Target, vertebrate profilin: MSWNSYVDNMMADGQCQDAAIAGYKDNPGVWAKVDGGSFEHISKADIDALLCKDTSHMFTNGLNLGKDRCSALRHNFETDSTLDLRTKSKDGGPTYNITVGKGVQCLVFAKGKEGVHGGVVNKKVYDMIVYLKKSGY

Starting binder, a 118-residue nanobody (VHH): EVQLVESGGGLVQAGGSLRLSCAASGSISNFDFARWYRQAPGKQRELVASIYLFGTTTYVDSVKGRFTISRDNAENTLYLQMNSLKPEDTAVYYCWDHDSLHTNEEYWGQGTQVTVSS

The site spans profilin's N-terminal helix, its C-terminal helix and the adjoining chain ends. Numbering is sequential along each chain and follows no antibody scheme. All structures and binding outcomes here are computed predictions, not measurements.

In the starting complex, binder CDR1 offers a hydrogen bond from Asp32 to target Tyr131 and a salt bridge from Arg35 to target Asp8. CDR2 reaches both helices, while CDR3 lies against target Ser2, Ser5, Tyr6 and Tyr131. Each trial mutates the current lead, initially this starting binder, and is compared with it.

Trial 1 combines H98L and L101F in CDR3. The predicted association with the target is strongly disfavored relative to the current lead, which is retained. Binder His98 normally rests on target Ser2, Ser5 and Tyr6, and binder Leu101 on target Tyr131. The variant has no reliable pose, so lost polarity at 98 cannot be distinguished from added bulk at 101 as the cause.

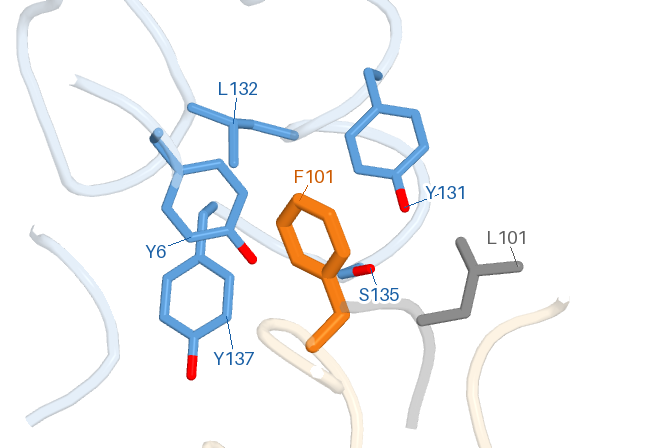
L101F, with the variant laid onto the earlier design's pose, near target Tyr6, Tyr131, Leu132, Ser135 and Tyr137 (old side chain gray, new side chain orange, target residues blue). Dashes in these pictures mark polar contacts in a single prediction; the description keeps to bonds found in a majority of the models.

Trial 2 introduces I28S in CDR1. This binder is predicted to stick to the target about as well as the current lead, and the mutation is not kept. Neither isoleucine nor serine makes a lasting target contact here, which probably explains the indifference to so different a side chain.

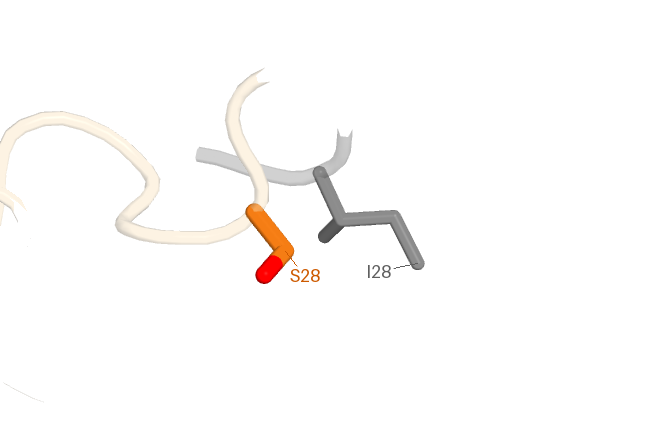
I28S, with no target residue close enough to be drawn.

Trial 3 pairs F33Y in CDR1 with T58M in CDR2. Predicted affinity goes down, and both are dropped. Binder Tyr33 lies against target Ser5 just as phenylalanine does, gaining no hydrogen bond from its hydroxyl. Binder Thr58 only grazes target Ala12, and methionine loses even that. These small differences do not show which mutation is responsible.

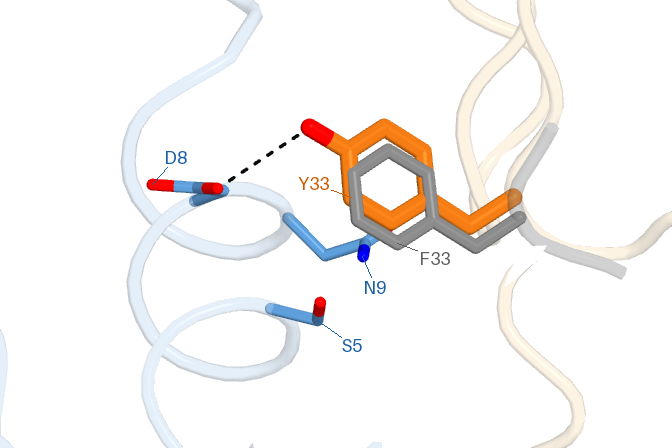
F33Y beside target Ser5, Asp8 and Asn9.

Trial 4 makes D32Q and F33W in CDR1. The pair seems to hurt predicted binding badly and is discarded. In the current lead, binder Asp32 hydrogen-bonds to target Tyr131 and binder Phe33 meets target Ser5. A longer, uncharged glutamine might miss that bond, or tryptophan might crowd the helix, but the variant cannot be placed with confidence.

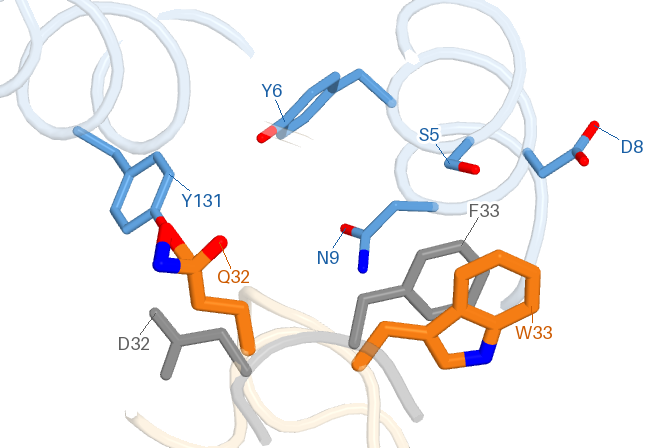
D32Q and F33W near target Ser5, Tyr6, Asp8, Asn9 and Tyr131.

Trial 5 combines F54L and T58Y in CDR2. The modelled association is strongly disfavored, and the current lead stands. Binder Phe54 covers target Asp127 and Met128, a surface that leucine may fill less well, while tyrosine adds a large ring where binder Thr58 just brushes target Ala12. No dependable pose emerges, and either change could be at fault.

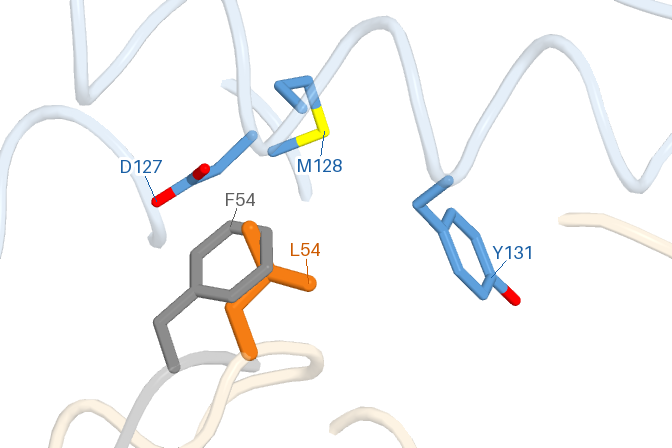
F54L near target Asp127, Met128 and Tyr131.

Trial 6 introduces S100N in CDR3. The variant is expected to hold the target about as well as the current lead and is not adopted. Like serine, binder Asn100 sits against target Tyr6 and Tyr131, and its backbone now hydrogen-bonds to Tyr6. An additional bond in the model evidently need not improve the prediction.

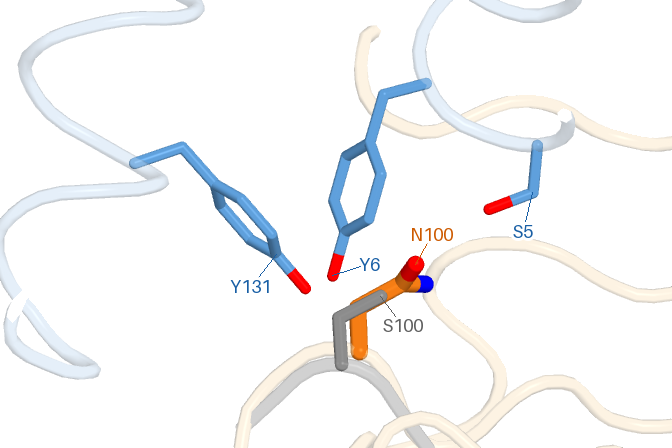
S100N beside target Ser5, Tyr6 and Tyr131.

Trial 7 makes T56I in CDR2. Predicted affinity rises sharply, and this variant becomes the current lead. Binder Thr56 touches target Ala12 and Asp13, whereas isoleucine packs on Ala12 alone. Trading a hydroxyl for hydrocarbon while keeping the branched shape plausibly gives the alanine methyl group a better partner.

The rest of the interface also shifts, so the gain may not be purely local. Binder Phe33 reaches target Tyr6, and binder Thr58 settles on Ala12. In CDR3, His98 leaves target Ser5 and Tyr6, and Ser100 leaves target Tyr131.

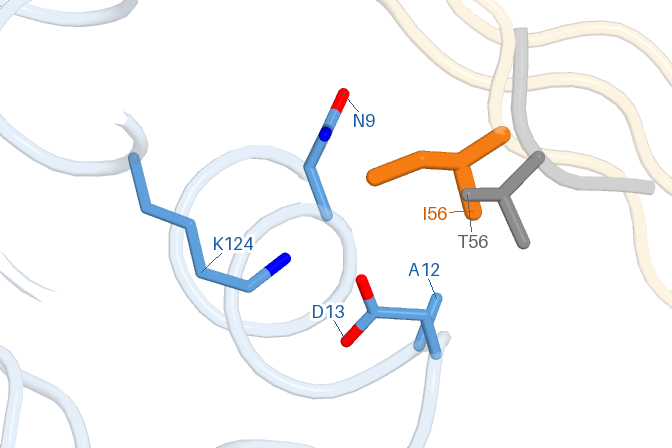
T56I with target Asn9, Ala12, Asp13 and Lys124.

Trial 8 pairs F33I in CDR1 with L101M in CDR3. Together they seem to help predicted binding, and both enter the current lead. Binder Ile33 keeps phenylalanine's contacts with target Ser5 and Tyr6, though not with Asn9. Binder Met101 only skims target Ser135, whereas leucine rests on Tyr131.

Elsewhere, binder Arg35 regains its salt bridge with target Asp8, and binder His98 returns to target Ser5 and hydrogen-bonds to the Ser2 backbone. Binder Phe54 loses a contact with target Tyr131. A smaller residue at 33 may let the neighboring side chains seat better, but neither mutation can be credited alone.

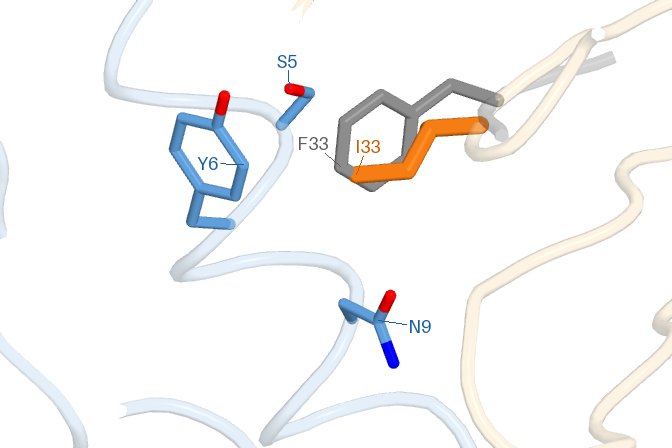
F33I against target Ser5, Tyr6 and Asn9.

Trial 9 introduces L53V in CDR2. The computed association is disfavored relative to the current lead, so leucine stays. Binder Leu53 bridges the helices, touching target Asn9, Met128 and Tyr131. Valine keeps the backbone hydrogen bond to Asn9 and the packing on Asn9 and Tyr131, but loses Met128. The shorter side chain probably leaves this hydrophobic space underfilled.

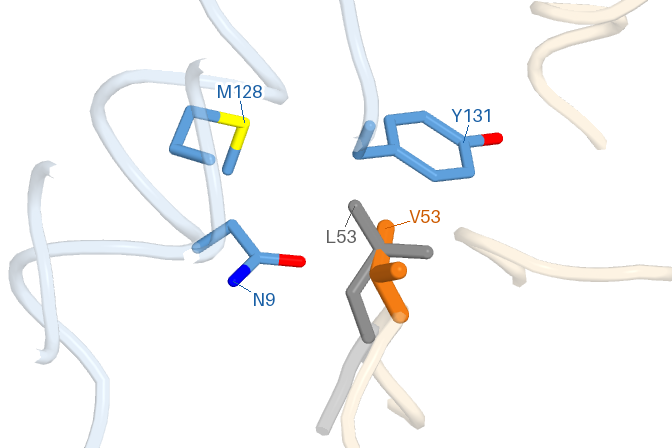
L53V with target Asn9, Met128 and Tyr131.

Trial 10 makes D32F in CDR1. This binder is predicted to stick far worse than the current lead and is set aside. Binder Asp32 both packs against and hydrogen-bonds to target Tyr131. Phenylalanine cannot make that bond and needs more room, and either drawback could explain why no credible pose is found.

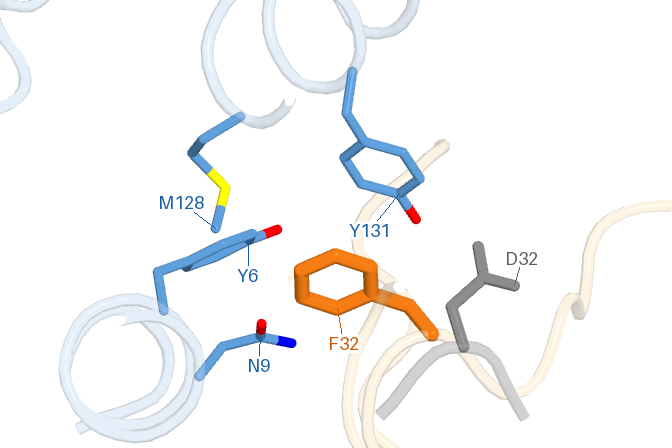
D32F near target Tyr6, Asn9, Met128 and Tyr131.

Trial 11 introduces Y52N in CDR2. Predicted affinity falls steeply, and tyrosine is retained. The ring of binder Tyr52 lies across target Asp8, Asn9 and Ala12, on successive turns of the N-terminal helix. The variant's placement is uncertain, but asparagine presumably lacks the broad, flat surface needed to cover them.

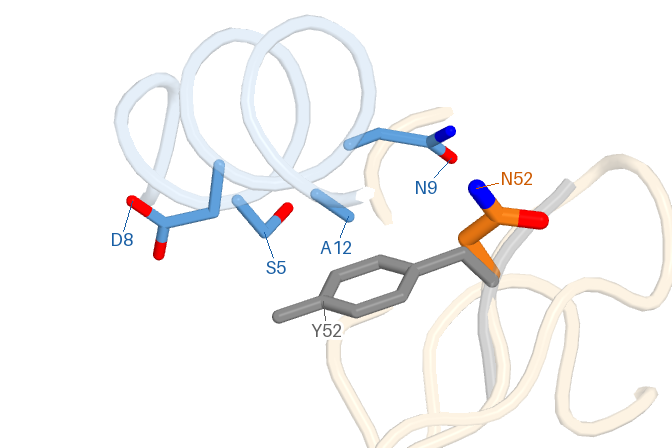
Y52N, with the variant laid onto the earlier design's pose, near target Ser5, Asp8, Asn9 and Ala12.

Trial 12 makes E105L in CDR3. The mutation seems not to matter for predicted binding and is not carried forward. Glutamate and leucine alike make only glancing contact with target Met1, suggesting that this position is too peripheral for charge or hydrophobicity to count.

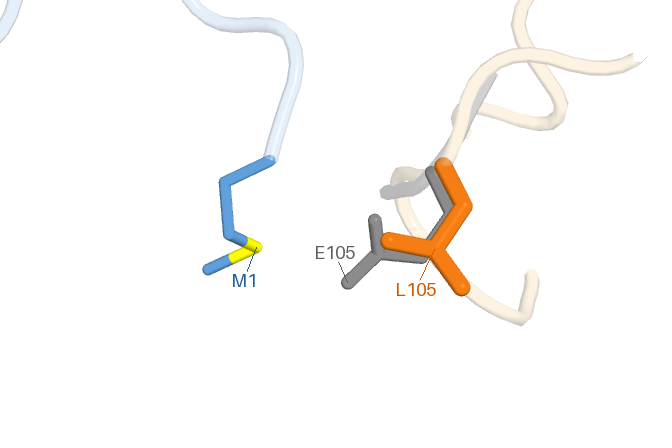
E105L beside target Met1.

Trial 13 introduces S100P in CDR3. The predicted association is favored, making this variant the current lead. Binder Ser100 touches target Tyr6 and Tyr131 and hydrogen-bonds to the latter. Proline gives up Tyr131, packs on target Trp3 and Tyr6, and hydrogen-bonds to Trp3 through its backbone.

Binder Met101 also reaches target Trp3, while binder Leu53 and Phe54 gain target Tyr6 and Tyr131, respectively. Binder His98 leaves target Tyr6, and binder Glu106 leaves target Ser2. Proline restricts the backbone and packs well against aromatic rings, so it may hold CDR3 in a shape that suits Trp3.

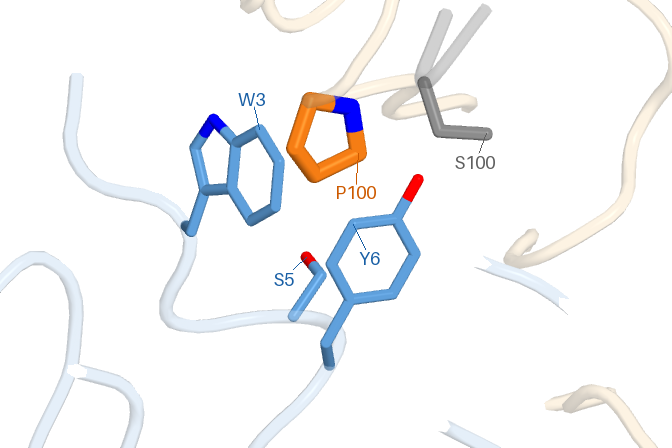
S100P, with the old binder laid onto the new pose, beside target Trp3, Ser5 and Tyr6.

Trial 14 makes Y52R in CDR2. The variant is expected to bind far less well than the current lead, which is unchanged. Arginine could in principle pair with target Asp8, which binder Tyr52 touches along with Asn9 and Ala12, yet no trustworthy pose results. Taken with Y52N, this suggests that the tyrosine ring matters more than polar or charged groups alone.

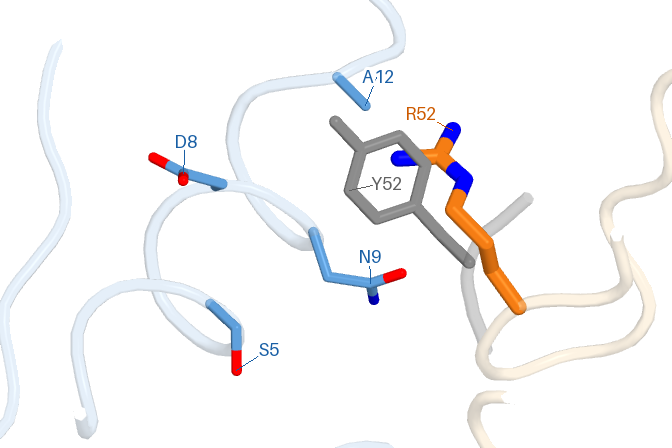
Y52R near target Ser5, Asp8, Asn9 and Ala12.

Trial 15 introduces F54Y in CDR2. Modelled affinity goes down, and phenylalanine remains. Binder Phe54 packs on target Asp127, Met128 and Tyr131. Tyrosine stays on Asp127 and hydrogen-bonds to its backbone, but leaves the other two. Binder Leu53 also loses target Tyr6, and binder Pro100 its bond to target Trp3. Satisfying the hydroxyl appears to cost more in hydrophobic packing than it returns.

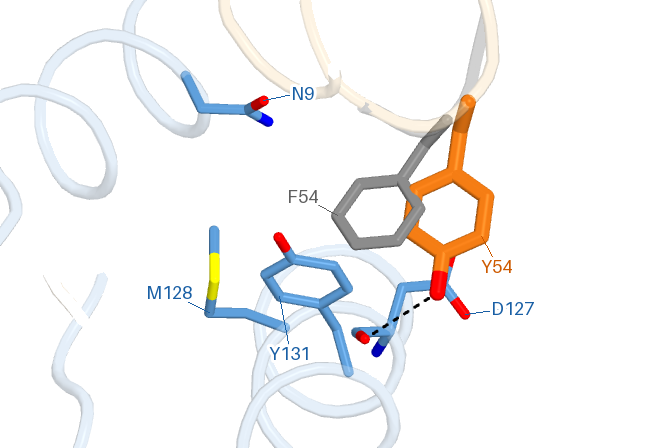
F54Y with target Asn9, Asp127, Met128 and Tyr131.

Trial 16 makes H98Y in CDR3. It seems to hurt predicted binding severely and is not kept. Binder His98 rests on target Met1 and Ser5 and hydrogen-bonds to Ser5. Tyrosine exchanges these contacts for a hydrogen bond to the backbone of target Ser2, and the bond between binder Pro100 and target Trp3 disappears. Histidine's compact, polar ring probably fits here in a way that tyrosine cannot copy.

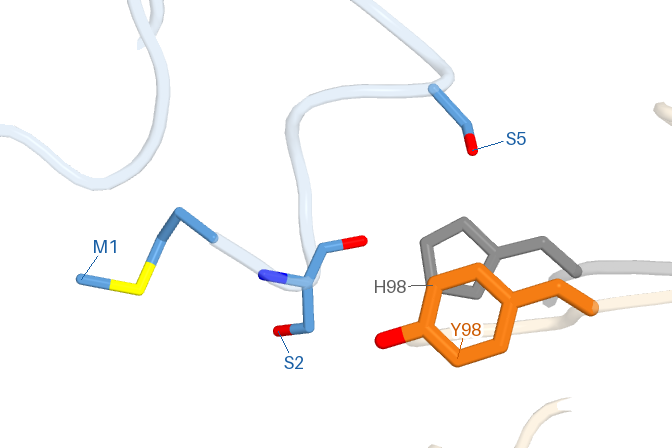
H98Y near target Met1, Ser2 and Ser5.

Trial 17 introduces P100A in CDR3. The predicted association is disfavored relative to the current lead, so proline stays. Alanine loses both the packing and the backbone bond with target Trp3, lying instead on Tyr6 and Tyr131, much as serine and asparagine do. Binder Met101 leaves target Trp3 and Tyr6, and binder Phe54 leaves target Tyr131, while binder His98 and Glu106 recover target Tyr6 and Ser2, respectively. This partial reversal suggests that proline's advantage comes from its ring, beyond simply removing serine's hydroxyl.

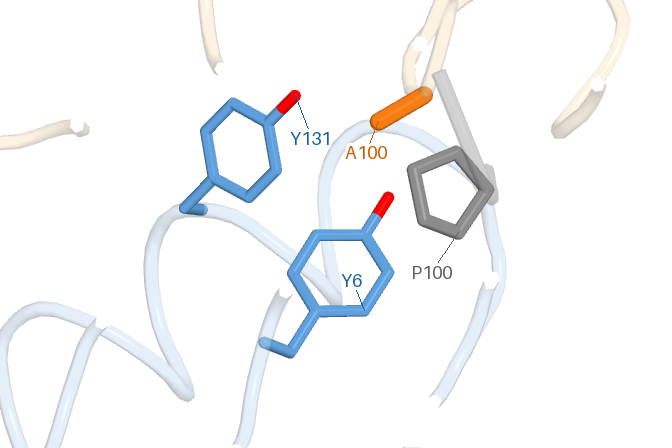
P100A, with the old binder laid onto the new pose, beside target Tyr6 and Tyr131.

Trial 18 makes D32G in CDR1. This binder is predicted to stick much worse than the current lead and is discarded. Glycine loses aspartate's hydrogen bond to target Tyr131 and scarcely touches that residue. Binder Pro100 loses its bond to target Trp3, binder Met101 its packing there, and binder Thr58 its contact with target Ala12. New contacts from binder His98 to target Tyr6 and binder Asn104 to target Trp3 do not compensate. Since glycine and phenylalanine both fare badly, the missing hydrogen bond is a likelier shared cause than bulk.

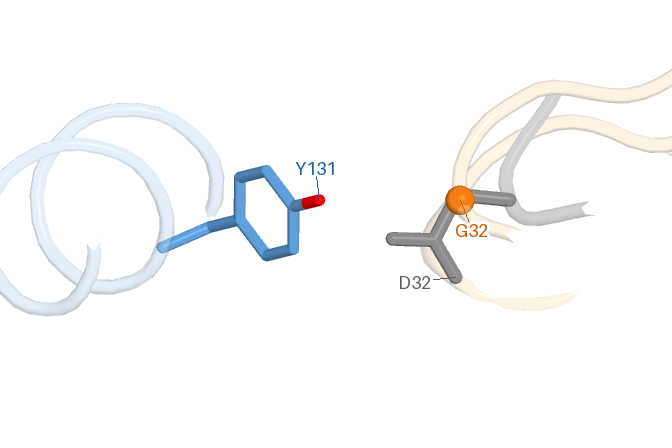
D32G beside target Tyr131.

The best design carries F33I, T56I, S100P and L101M. It has a confidently modelled interface and is predicted to bind far better than the starting nanobody.

Final binder: EVQLVESGGGLVQAGGSLRLSCAASGSISNFDIARWYRQAPGKQRELVASIYLFGITTYVDSVKGRFTISRDNAENTLYLQMNSLKPEDTAVYYCWDHDPMHTNEEYWGQGTQVTVSS

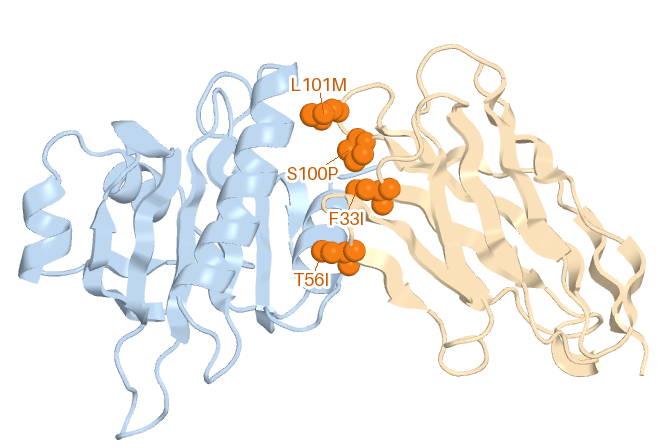
The whole final complex, with the target in pale blue, the binder in pale orange and the side chains that differ from the start as orange spheres.

On profilin, the predictions favor close packing across both helices, anchored by well-placed polar groups. Along the N-terminal helix, they favor binder Tyr52 over target Asp8, Asn9 and Ala12, and a branched hydrophobic residue, Ile56, on Ala12. Binder Leu53 supplies the length to reach target Met128, and binder Phe54 a nonpolar ring for Met128 and Tyr131. In CDR3, binder Pro100 is preferred against target Trp3 and Tyr6.

The main polar anchors are binder Asp32 with target Tyr131 and binder His98 with target Ser5. The salt bridge from binder Arg35 to target Asp8 is also present, though never tested by mutation. Binder Ile33 and Met101 are supported only as a pair. In the final model, Ile33 lies on target Ser5, Tyr6 and Asn9, and Met101 fits among target Trp3, Tyr6, Tyr131, Leu132, Ser135 and Tyr137.

The predictions argue against removing the binder's carboxylate at 32, replacing the ring at 52 with asparagine or arginine, shortening 53, or placing tyrosine at 54 or 98. Larger side chains at 33 and 58 are suspect, but appear only in paired mutations. The changes tried at 28 and 105 make little difference, and a new hydrogen bond is not favored when it comes at the expense of existing packing.